# Nanobody variants against Arabidopsis glycosyltransferase family protein 64 C3

Target, glycosyltransferase family protein 64 C3 from Arabidopsis thaliana: DPDPCDATNQREFQKLRSDQITVLINGYSEYRIPLLQTIVASYSSSSIVSSILVLWGNPSTPDQLLDQLYQNLTQYSPGSASISLIQQSSSSLNARFLPRSSVDTRAVLICDDDVEIDQRSLEFAFSVWKSNPDRLVGTFVRSHGFDLQGKEWIYTVHPDKYSIVLTKFMMMKQDYLFEYSCKGGVEMEEMRMIVDQMRNCEDILMNFVAADRLRAGPIMVGAERVRDWGDARNEEVEERVRDVGLSSRRVEHRKRRGNCIREFHRVMGKMPLMYSYGKVVNSVGEQGLCRKAGKLVFCDRD

Starting nanobody, numbered sequentially along the chain: QVQLQESGGGLVQPGGSLRLSCAASGFTFSDYWMSWVRQAPGEGREWVSDISGSGGYTYYADSVKGRFTIARDNVKNTLYLLMDSLKSDDTAVYYCARELYYDSSGEGYFDYWGQGTQVTVSS

Predicted complex (target, then binder):
Amino acid sequence: DPDPCDATNQREFQKLRSDQITVLINGYSEYRIPLLQTIVASYSSSSIVSSILVLWGNPSTPDQLLDQLYQNLTQYSPGSASISLIQQSSSSLNARFLPRSSVDTRAVLICDDDVEIDQRSLEFAFSVWKSNPDRLVGTFVRSHGFDLQGKEWIYTVHPDKYSIVLTKFMMMKQDYLFEYSCKGGVEMEEMRMIVDQMRNCEDILMNFVAADRLRAGPIMVGAERVRDWGDARNEEVEERVRDVGLSSRRVEHRKRRGNCIREFHRVMGKMPLMYSYGKVVNSVGEQGLCRKAGKLVFCDRD
Amino acid sequence: QVQLQESGGGLVQPGGSLRLSCAASGFTFSDYWMSWVRQAPGEGREWVSDISGSGGYTYYADSVKGRFTIARDNVKNTLYLLMDSLKSDDTAVYYCARELYYDSSGEGYFDYWGQGTQVTVSS
Repeated sequence: DPDPCDATNQREFQKLRSDQITVLINGYSEYRIPLLQTIVASYSSSSIVSSILVLWGNPSTPDQLLDQLYQNLTQYSPGSASISLIQQSSSSLNARFLPRSSVDTRAVLICDDDVEIDQRSLEFAFSVWKSNPDRLVGTFVRSHGFDLQGKEWIYTVHPDKYSIVLTKFMMMKQDYLFEYSCKGGVEMEEMRMIVDQMRNCEDILMNFVAADRLRAGPIMVGAERVRDWGDARNEEVEERVRDVGLSSRRVEHRKRRGNCIREFHRVMGKMPLMYSYGKVVNSVGEQGLCRKAGKLVFCDRD
Repeated sequence: QVQLQESGGGLVQPGGSLRLSCAASGFTFSDYWMSWVRQAPGEGREWVSDISGSGGYTYYADSVKGRFTIARDNVKNTLYLLMDSLKSDDTAVYYCARELYYDSSGEGYFDYWGQGTQVTVSS
């Protein structure tokens, strides 16, 4: 699209498809291309996926490799979803949220090239989103917090609440792309510049945008099966984890994301992030344990 | 064409000091986070420190905090690592690397690396 913020390219919500989603998946690393191809093939086979846009963010990738990638993506993806490969004009993380005229669905799924969830869980997440279309819905969550000793906002994990959905799997209303990229005036311009300066935190900024607009937190959904090849703590990536030096960056990563939260708070003059509690799971018949005839069984069973 | 060239390594006694330099060219240096990463013989790479494009944010691995200082000169397009109180455990090849971005999993992308400079701490 020549001008992604040209308002004449925005479609009315009611004219967008309600029965399907568009997947926007980032790619950068040539090492992950086989994994990316697998994830695209998997999601393309789902009846709820209308199209998949692969957003390629490495400007140094040879055209021949990109041509081969596109051919593989289309040849080996068995579903009816249309597949596009888009070479991004910059390495900016903000570019993943550019509005695009080819998005004809009410919902978009933002995801990474190293995380996959199963099709039933994808469909369940979409069902939850359809009941809550203004909220961010995802499977990986984190929290903001306030460090009393340091008197500052931090990026953390709480055991019982969350406020941030990660782009590993983030389903949202498609007009948030326009909100993030095109609206909010000088405040959003400065915050997008912070993302570029930190080379991080575009996901946190989207959570700020959604929370500020909705005055509500995101929704965590459970998944039946998750493959997360990008998390070095998982057994599937243990060979890569033997580069021990990268584990020391996890503390730096958390601190850098905390700095993003503090900078976004400073620019906005408020903390719009809100906590959510609980995880939505695809299970109706399990309601605690009751004692019946001397056995512990699920309650509300007769 | 992006180029990164380290220098300043050498042999030093325990407790000694060194200053490493990394000359950068072929890109707008001040736009990028830069890291020092080291690799001891027979071991994997170990991240040491990074610094924001402006120099306003610096972070250090626990193993070097308080002993090493990262700095940059955006006029001379040069990254530095000042190493004090060197230990034998600091013996490694030291690389400078340009960061493109972090993903949400915390895995950073270094798209360009220097050739490395050897630091040997030995009595």

All structures described here, and all gains, losses and neutral effects, were computed rather than measured.

## 1. G53Y

The predicted binding change for G53Y was a large decrease. Gly53, in the binder's CDR2, had no stable contact with the target, and the tyrosine variant could not be placed reliably. Contacts therefore offered no explanation, although the loop may have needed glycine's small size or backbone freedom.

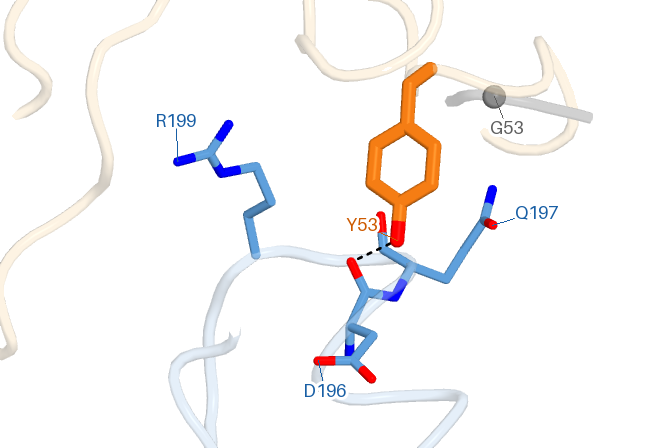
G53Y near target Asp196, Gln197 and Arg199, with the old residue in gray, the new in orange and target residues in blue. Throughout, dashed lines are the polar contacts of just the one model drawn; the text counts only contacts that most of the models share.

## 2. S35A

When S35A was put into the binder, predicted affinity fell. Ser35 in CDR1 had only grazed target Arg249, and alanine made no lasting contact. Packing was also lost between binder Asp50 and target Glu252, and between binder Tyr59 and target Lys255, so the hydroxyl may have helped position its neighbors.

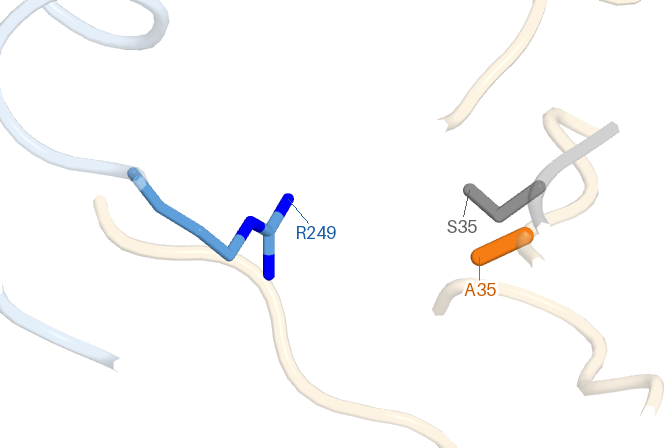
S35A beside target Arg249.

## 3. G106K

With G106K, binding was expected to be slightly better. Gly106 in CDR3 had merely brushed target His253. In a shifted pose, lysine formed a salt bridge with target Glu202, hydrogen-bonded to Thr167, packed against Asn200 and made a backbone hydrogen bond to His253. Nearby positive charge on target Arg96, and a lost hydrogen bond from binder Ser104 to target Asp112, may have limited the gain. This variant became the reference.

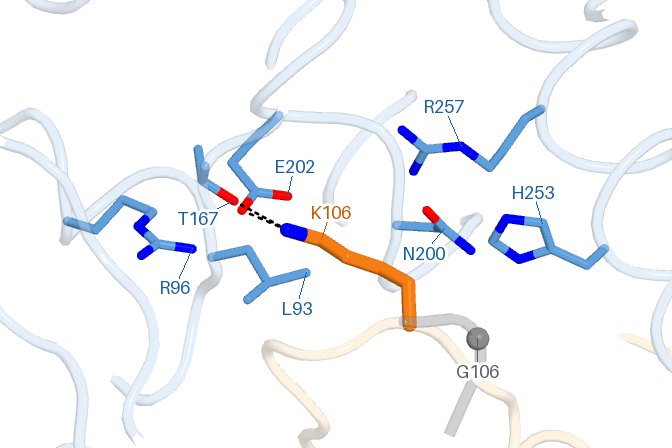
G106K among target Arg96, Thr167, Asn200, Glu202 and His253.

## 4. D50E/K106G

For D50E/K106G, the computed change in binding was a large decrease. Glu50 in CDR2 kept aspartate's salt bridges to target Arg249 and Arg256 but no longer lay against Glu252. The pose moved, the Lys106 contacts disappeared, and binder Trp47 lost its backbone hydrogen bond to target Ser248. Since lysine had brought only a slight gain, the longer acid at position 50 was probably the greater problem.

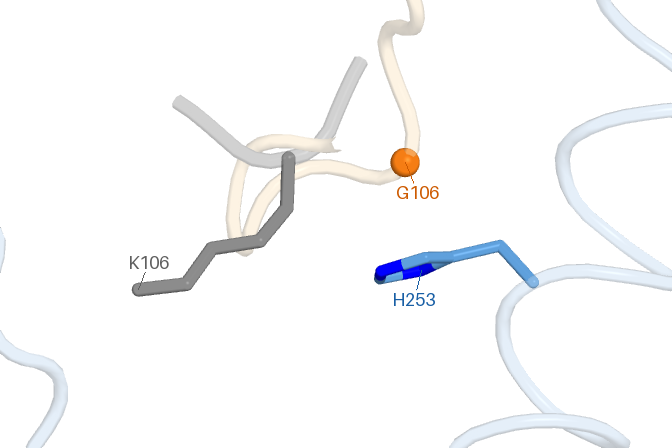
K106G near target His253, with the old binder overlaid on the new pose.

## 5. K106G/E107Y

Putting K106G/E107Y into the binder lowered predicted affinity. Glu107 in CDR3 had lightly touched target Gly230, Asp231 and Arg249, whereas tyrosine rested against Asp243 in an altered pose. Binder Gly106 kept only the backbone hydrogen bond to target His253. The new aromatic contact apparently did not make up for the changes around it.

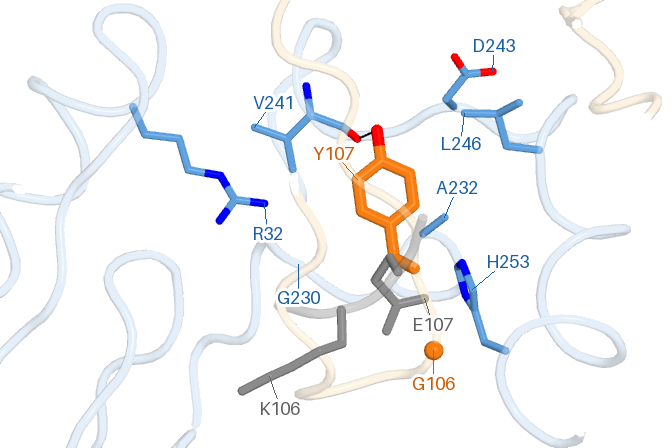
K106G/E107Y with target Gly230, Val241, Asp243 and His253.

## 6. K106G/G108A

With K106G/G108A, binding was expected to be poorer. Binder Gly108 had made a backbone hydrogen bond to target Arg249, which alanine exchanged for packing as the pose shifted. The methyl group may have disturbed CDR3, but the lysine contacts were lost at the same time.

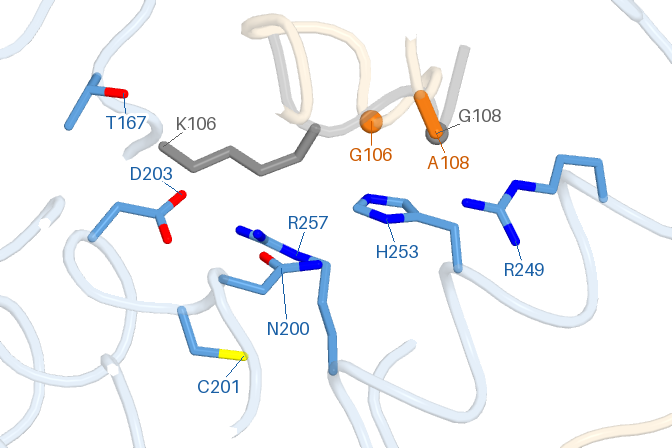
K106G/G108A with target Thr167, Asn200, Arg249 and His253.

## 7. D103S/K106G

The predicted binding change for D103S/K106G was essentially none. Binder Asp103 had formed a salt bridge with target Arg32, while serine only skimmed target Asp112 and Asp114. Losing that bridge along with the lysine cost little, which suggested that an acid was dispensable so near the target's aspartates.

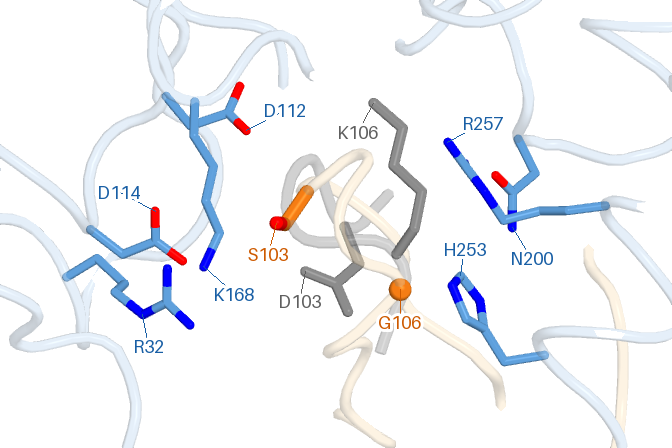
D103S/K106G with target Arg32, Asp112, Asp114 and His253.

## 8. Y101L/K106G

When Y101L/K106G was introduced, predicted affinity held. Tyr101 in CDR3 had packed against target Ser91 and Arg199 and hydrogen-bonded to the latter. Leucine lost the bond, kept the packing and also reached target Tyr28. Binder Ser104 regained its hydrogen bond to target Asp112, perhaps helping to offset the missing lysine. The G106K variant remained the reference.

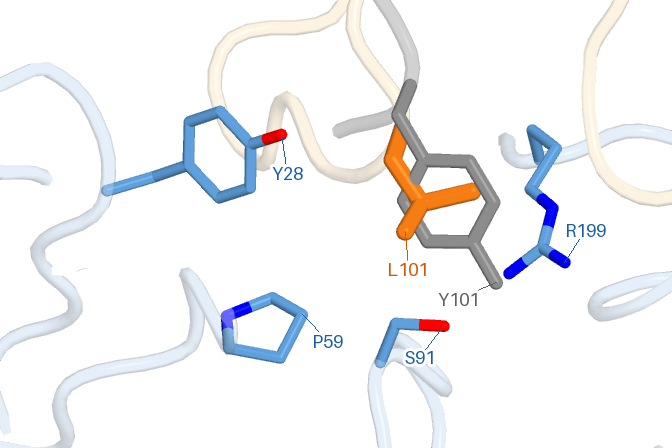
Y101L among target Tyr28, Pro59, Ser91 and Arg199.

## 9. Y101W/D103G/S104G/S105D/Y112H

With Y101W/D103G/S104G/S105D/Y112H, binding was expected to be slightly better. Binder Ser104 and Ser105 had sat loosely near target Arg32 and Asp112. Now the Gly104 backbone hydrogen-bonded to target Asn200, Glu202 and Arg257, while Asp105 formed a salt bridge with target Arg142 and hydrogen bonds with Tyr155 and His253.

Binder Trp101 lay against target Leu93 and Arg199, Gly103 gave up the bridge to target Arg32, and position 112 stayed out of contact. The glycines may have let CDR3 turn its new carboxylate toward a basic pocket, but no substitution was tested alone. All were carried into the new reference.

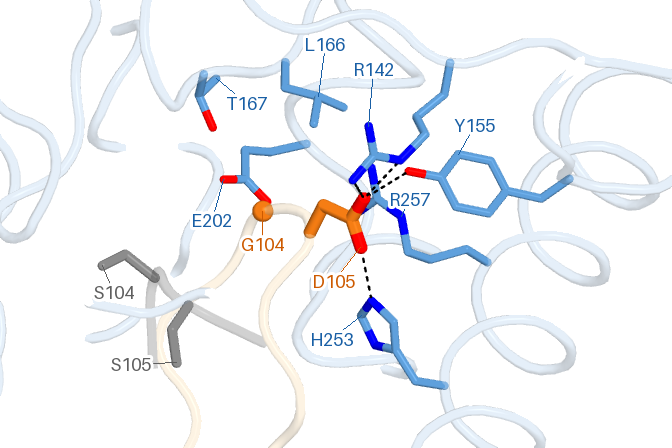
S104G/S105D with target Arg142, Tyr155, Glu202, His253 and Arg257, the old binder overlaid on the new pose.

## 10. Y57L/E107W

For Y57L/E107W, the computed binding change was negligible. Leu57 in CDR2 touched target Met198 as tyrosine had. Binder Trp107 kept glutamate's packing against target Arg249, Arg250 and His253 and added Leu246 and Ser247. Losses elsewhere, including the hydrogen bond from binder Tyr59 to target Asn259, may have cancelled the broader contact. Neither substitution was retained.

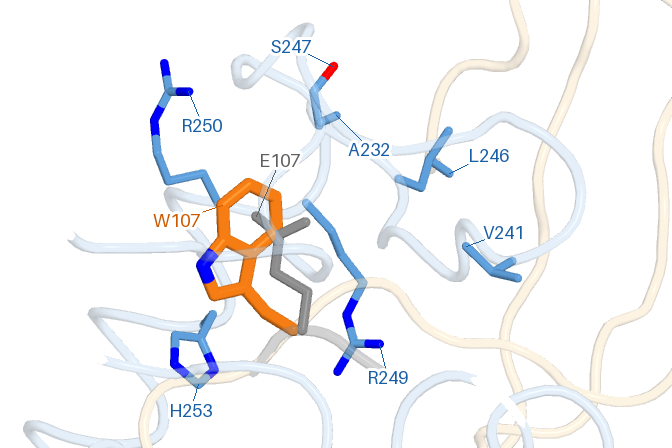
E107W beside target Leu246, Ser247, Arg249, Arg250 and His253.

## 11. Y57S/W101D/Y102V/Y109H

Introducing Y57S/W101D/Y102V/Y109H reduced predicted affinity. Binder Ser57 no longer reached target Met198, and Val102 lost tyrosine's packing against target Tyr28 and Asp113 and its hydrogen bond to Arg32. Binder Asp101 gained a salt bridge to target Arg199, while position 109 remained peripheral. The combined loss of aromatic surface plausibly outweighed the new charge pair.

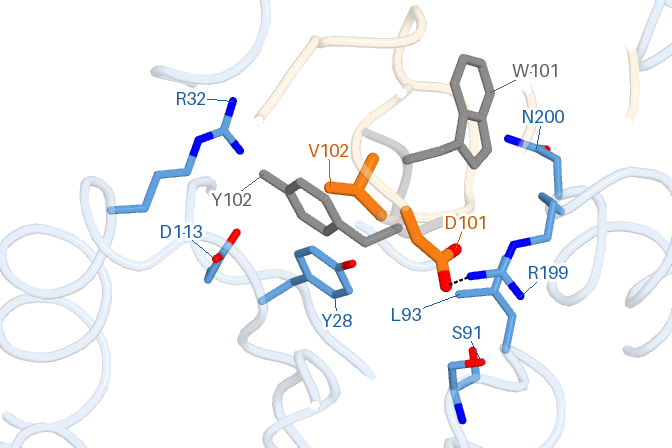
W101D/Y102V among target Tyr28, Arg32, Leu93, Asp113 and Arg199.

## 12. Y59F/L100I/W101F/Y102H

With Y59F/L100I/W101F/Y102H, binding was expected to be better. Phe59 in CDR2 replaced tyrosine's hydrogen bond to target Asn259 with packing, stayed against Lys255 and Arg256, and traded Glu252 for Met198. In CDR3, Phe101 kept target Arg199 and exchanged Leu93 for Arg256. Binder Ile100 lost contact with target Tyr28, which became the sole partner of binder His102.

The phenyl rings may have suited the methionine and the aliphatic stems of the basic side chains, though individual contributions were unresolved. Binder Tyr57 also gained a hydrogen bond to target Glu263. This variant became the reference.

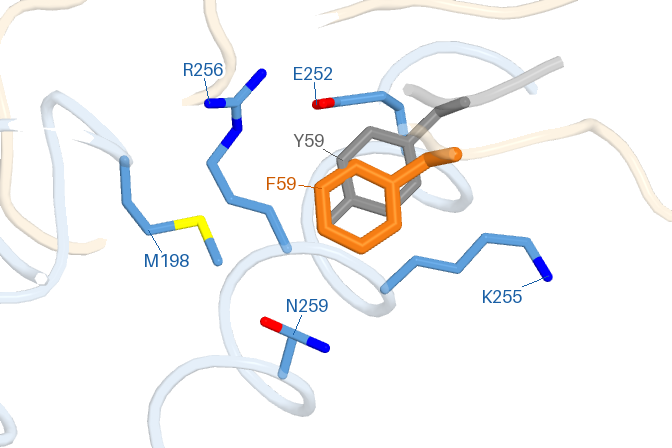
Y59F with target Met198, Glu252, Lys255, Arg256 and Asn259.

## 13. S52T

The predicted binding change for S52T was a large decrease. Ser52 in CDR2 had made glancing contact with target Gln197, and threonine made none that persisted. As the pose shifted, binder Asp31 lost its backbone hydrogen bond to target Arg199, and binder Trp33 lost its hold on target Gln197 and Met198. The branched side chain may have crowded the neighboring CDR1.

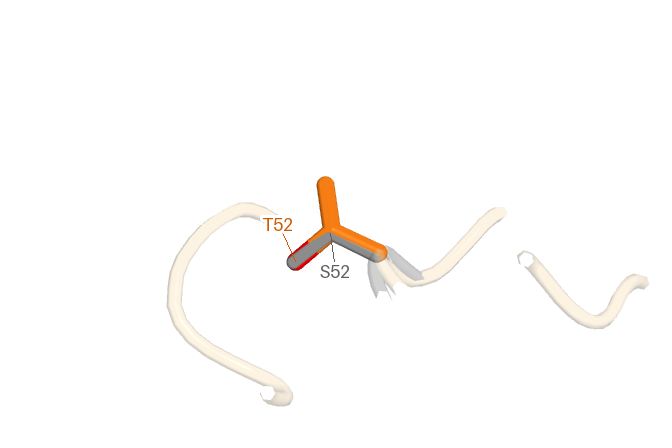
S52T, with the old binder overlaid on the new pose.

## 14. I100L/Y109W

When I100L/Y109W was put into the binder, predicted affinity stayed about level. Leu100 recovered the contact with target Tyr28. Binder Trp109 packed against target Val237 and Val241, where tyrosine had only brushed Glu238 and Val241. Binder Phe59 lost target Met198, possibly offsetting these additions, and the reference was unchanged.

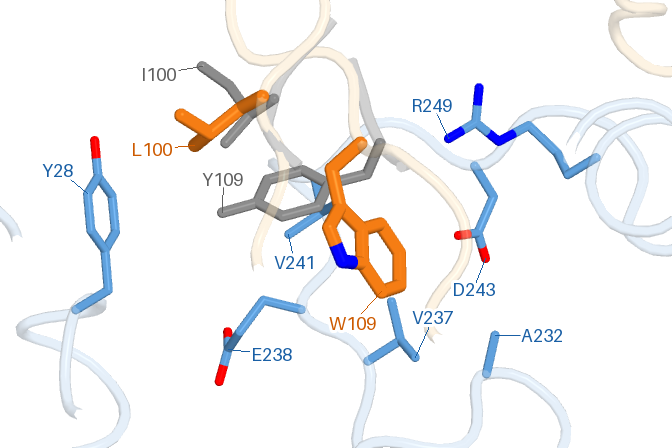
I100L/Y109W with target Tyr28, Val237, Glu238 and Val241.

## Final design and target preferences

The best design was variant 12, predicted to bind far better than the start and modelled with a confident interface. Relative to the start, it carried Y59F/L100I/Y101F/Y102H/D103G/S104G/S105D/G106K/Y112H.

Final sequence: QVQLQESGGGLVQPGGSLRLSCAASGFTFSDYWMSWVRQAPGEGREWVSDISGSGGYTFYADSVKGRFTIARDNVKNTLYLLMDSLKSDDTAVYYCAREIFHGGDKEGYFDHWGQGTQVTVSS

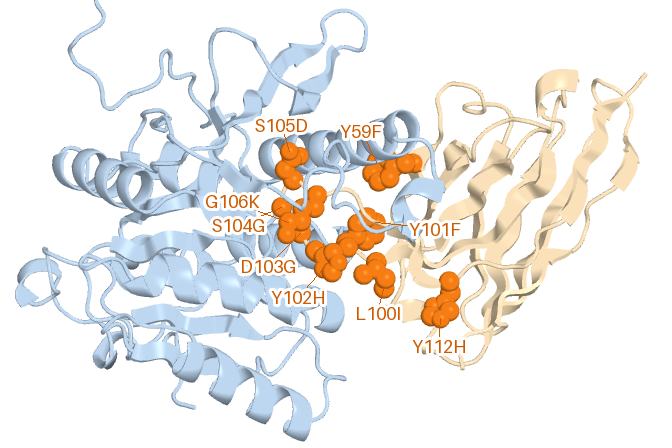
The final complex, with the target in pale blue, the binder in pale orange and side chains that differ from the start as orange spheres.

The predictions favored aromatic binder residues (Trp33, Tyr57, Phe59 and Phe101) over the target surface around Met198, Arg199 and Arg256, although leucine appeared tolerable at 57 and 101. Binder Asp50 and Glu99 supplied acids for target Arg256. In CDR3, the favored tip had glycines at 103 and 104 followed by opposite charges: Asp105 for target Arg142 and Arg257, and Lys106, which in the final model paired with target Asp112, Asp113 and Asp114.

The predictions disfavored enlarging binder Asp50, Ser52 or Gly53, removing the Ser35 hydroxyl, and stripping several aromatic side chains together. Variants with added bulk at binder positions 107 to 109 brought no predicted gain, even when they touched more of the target.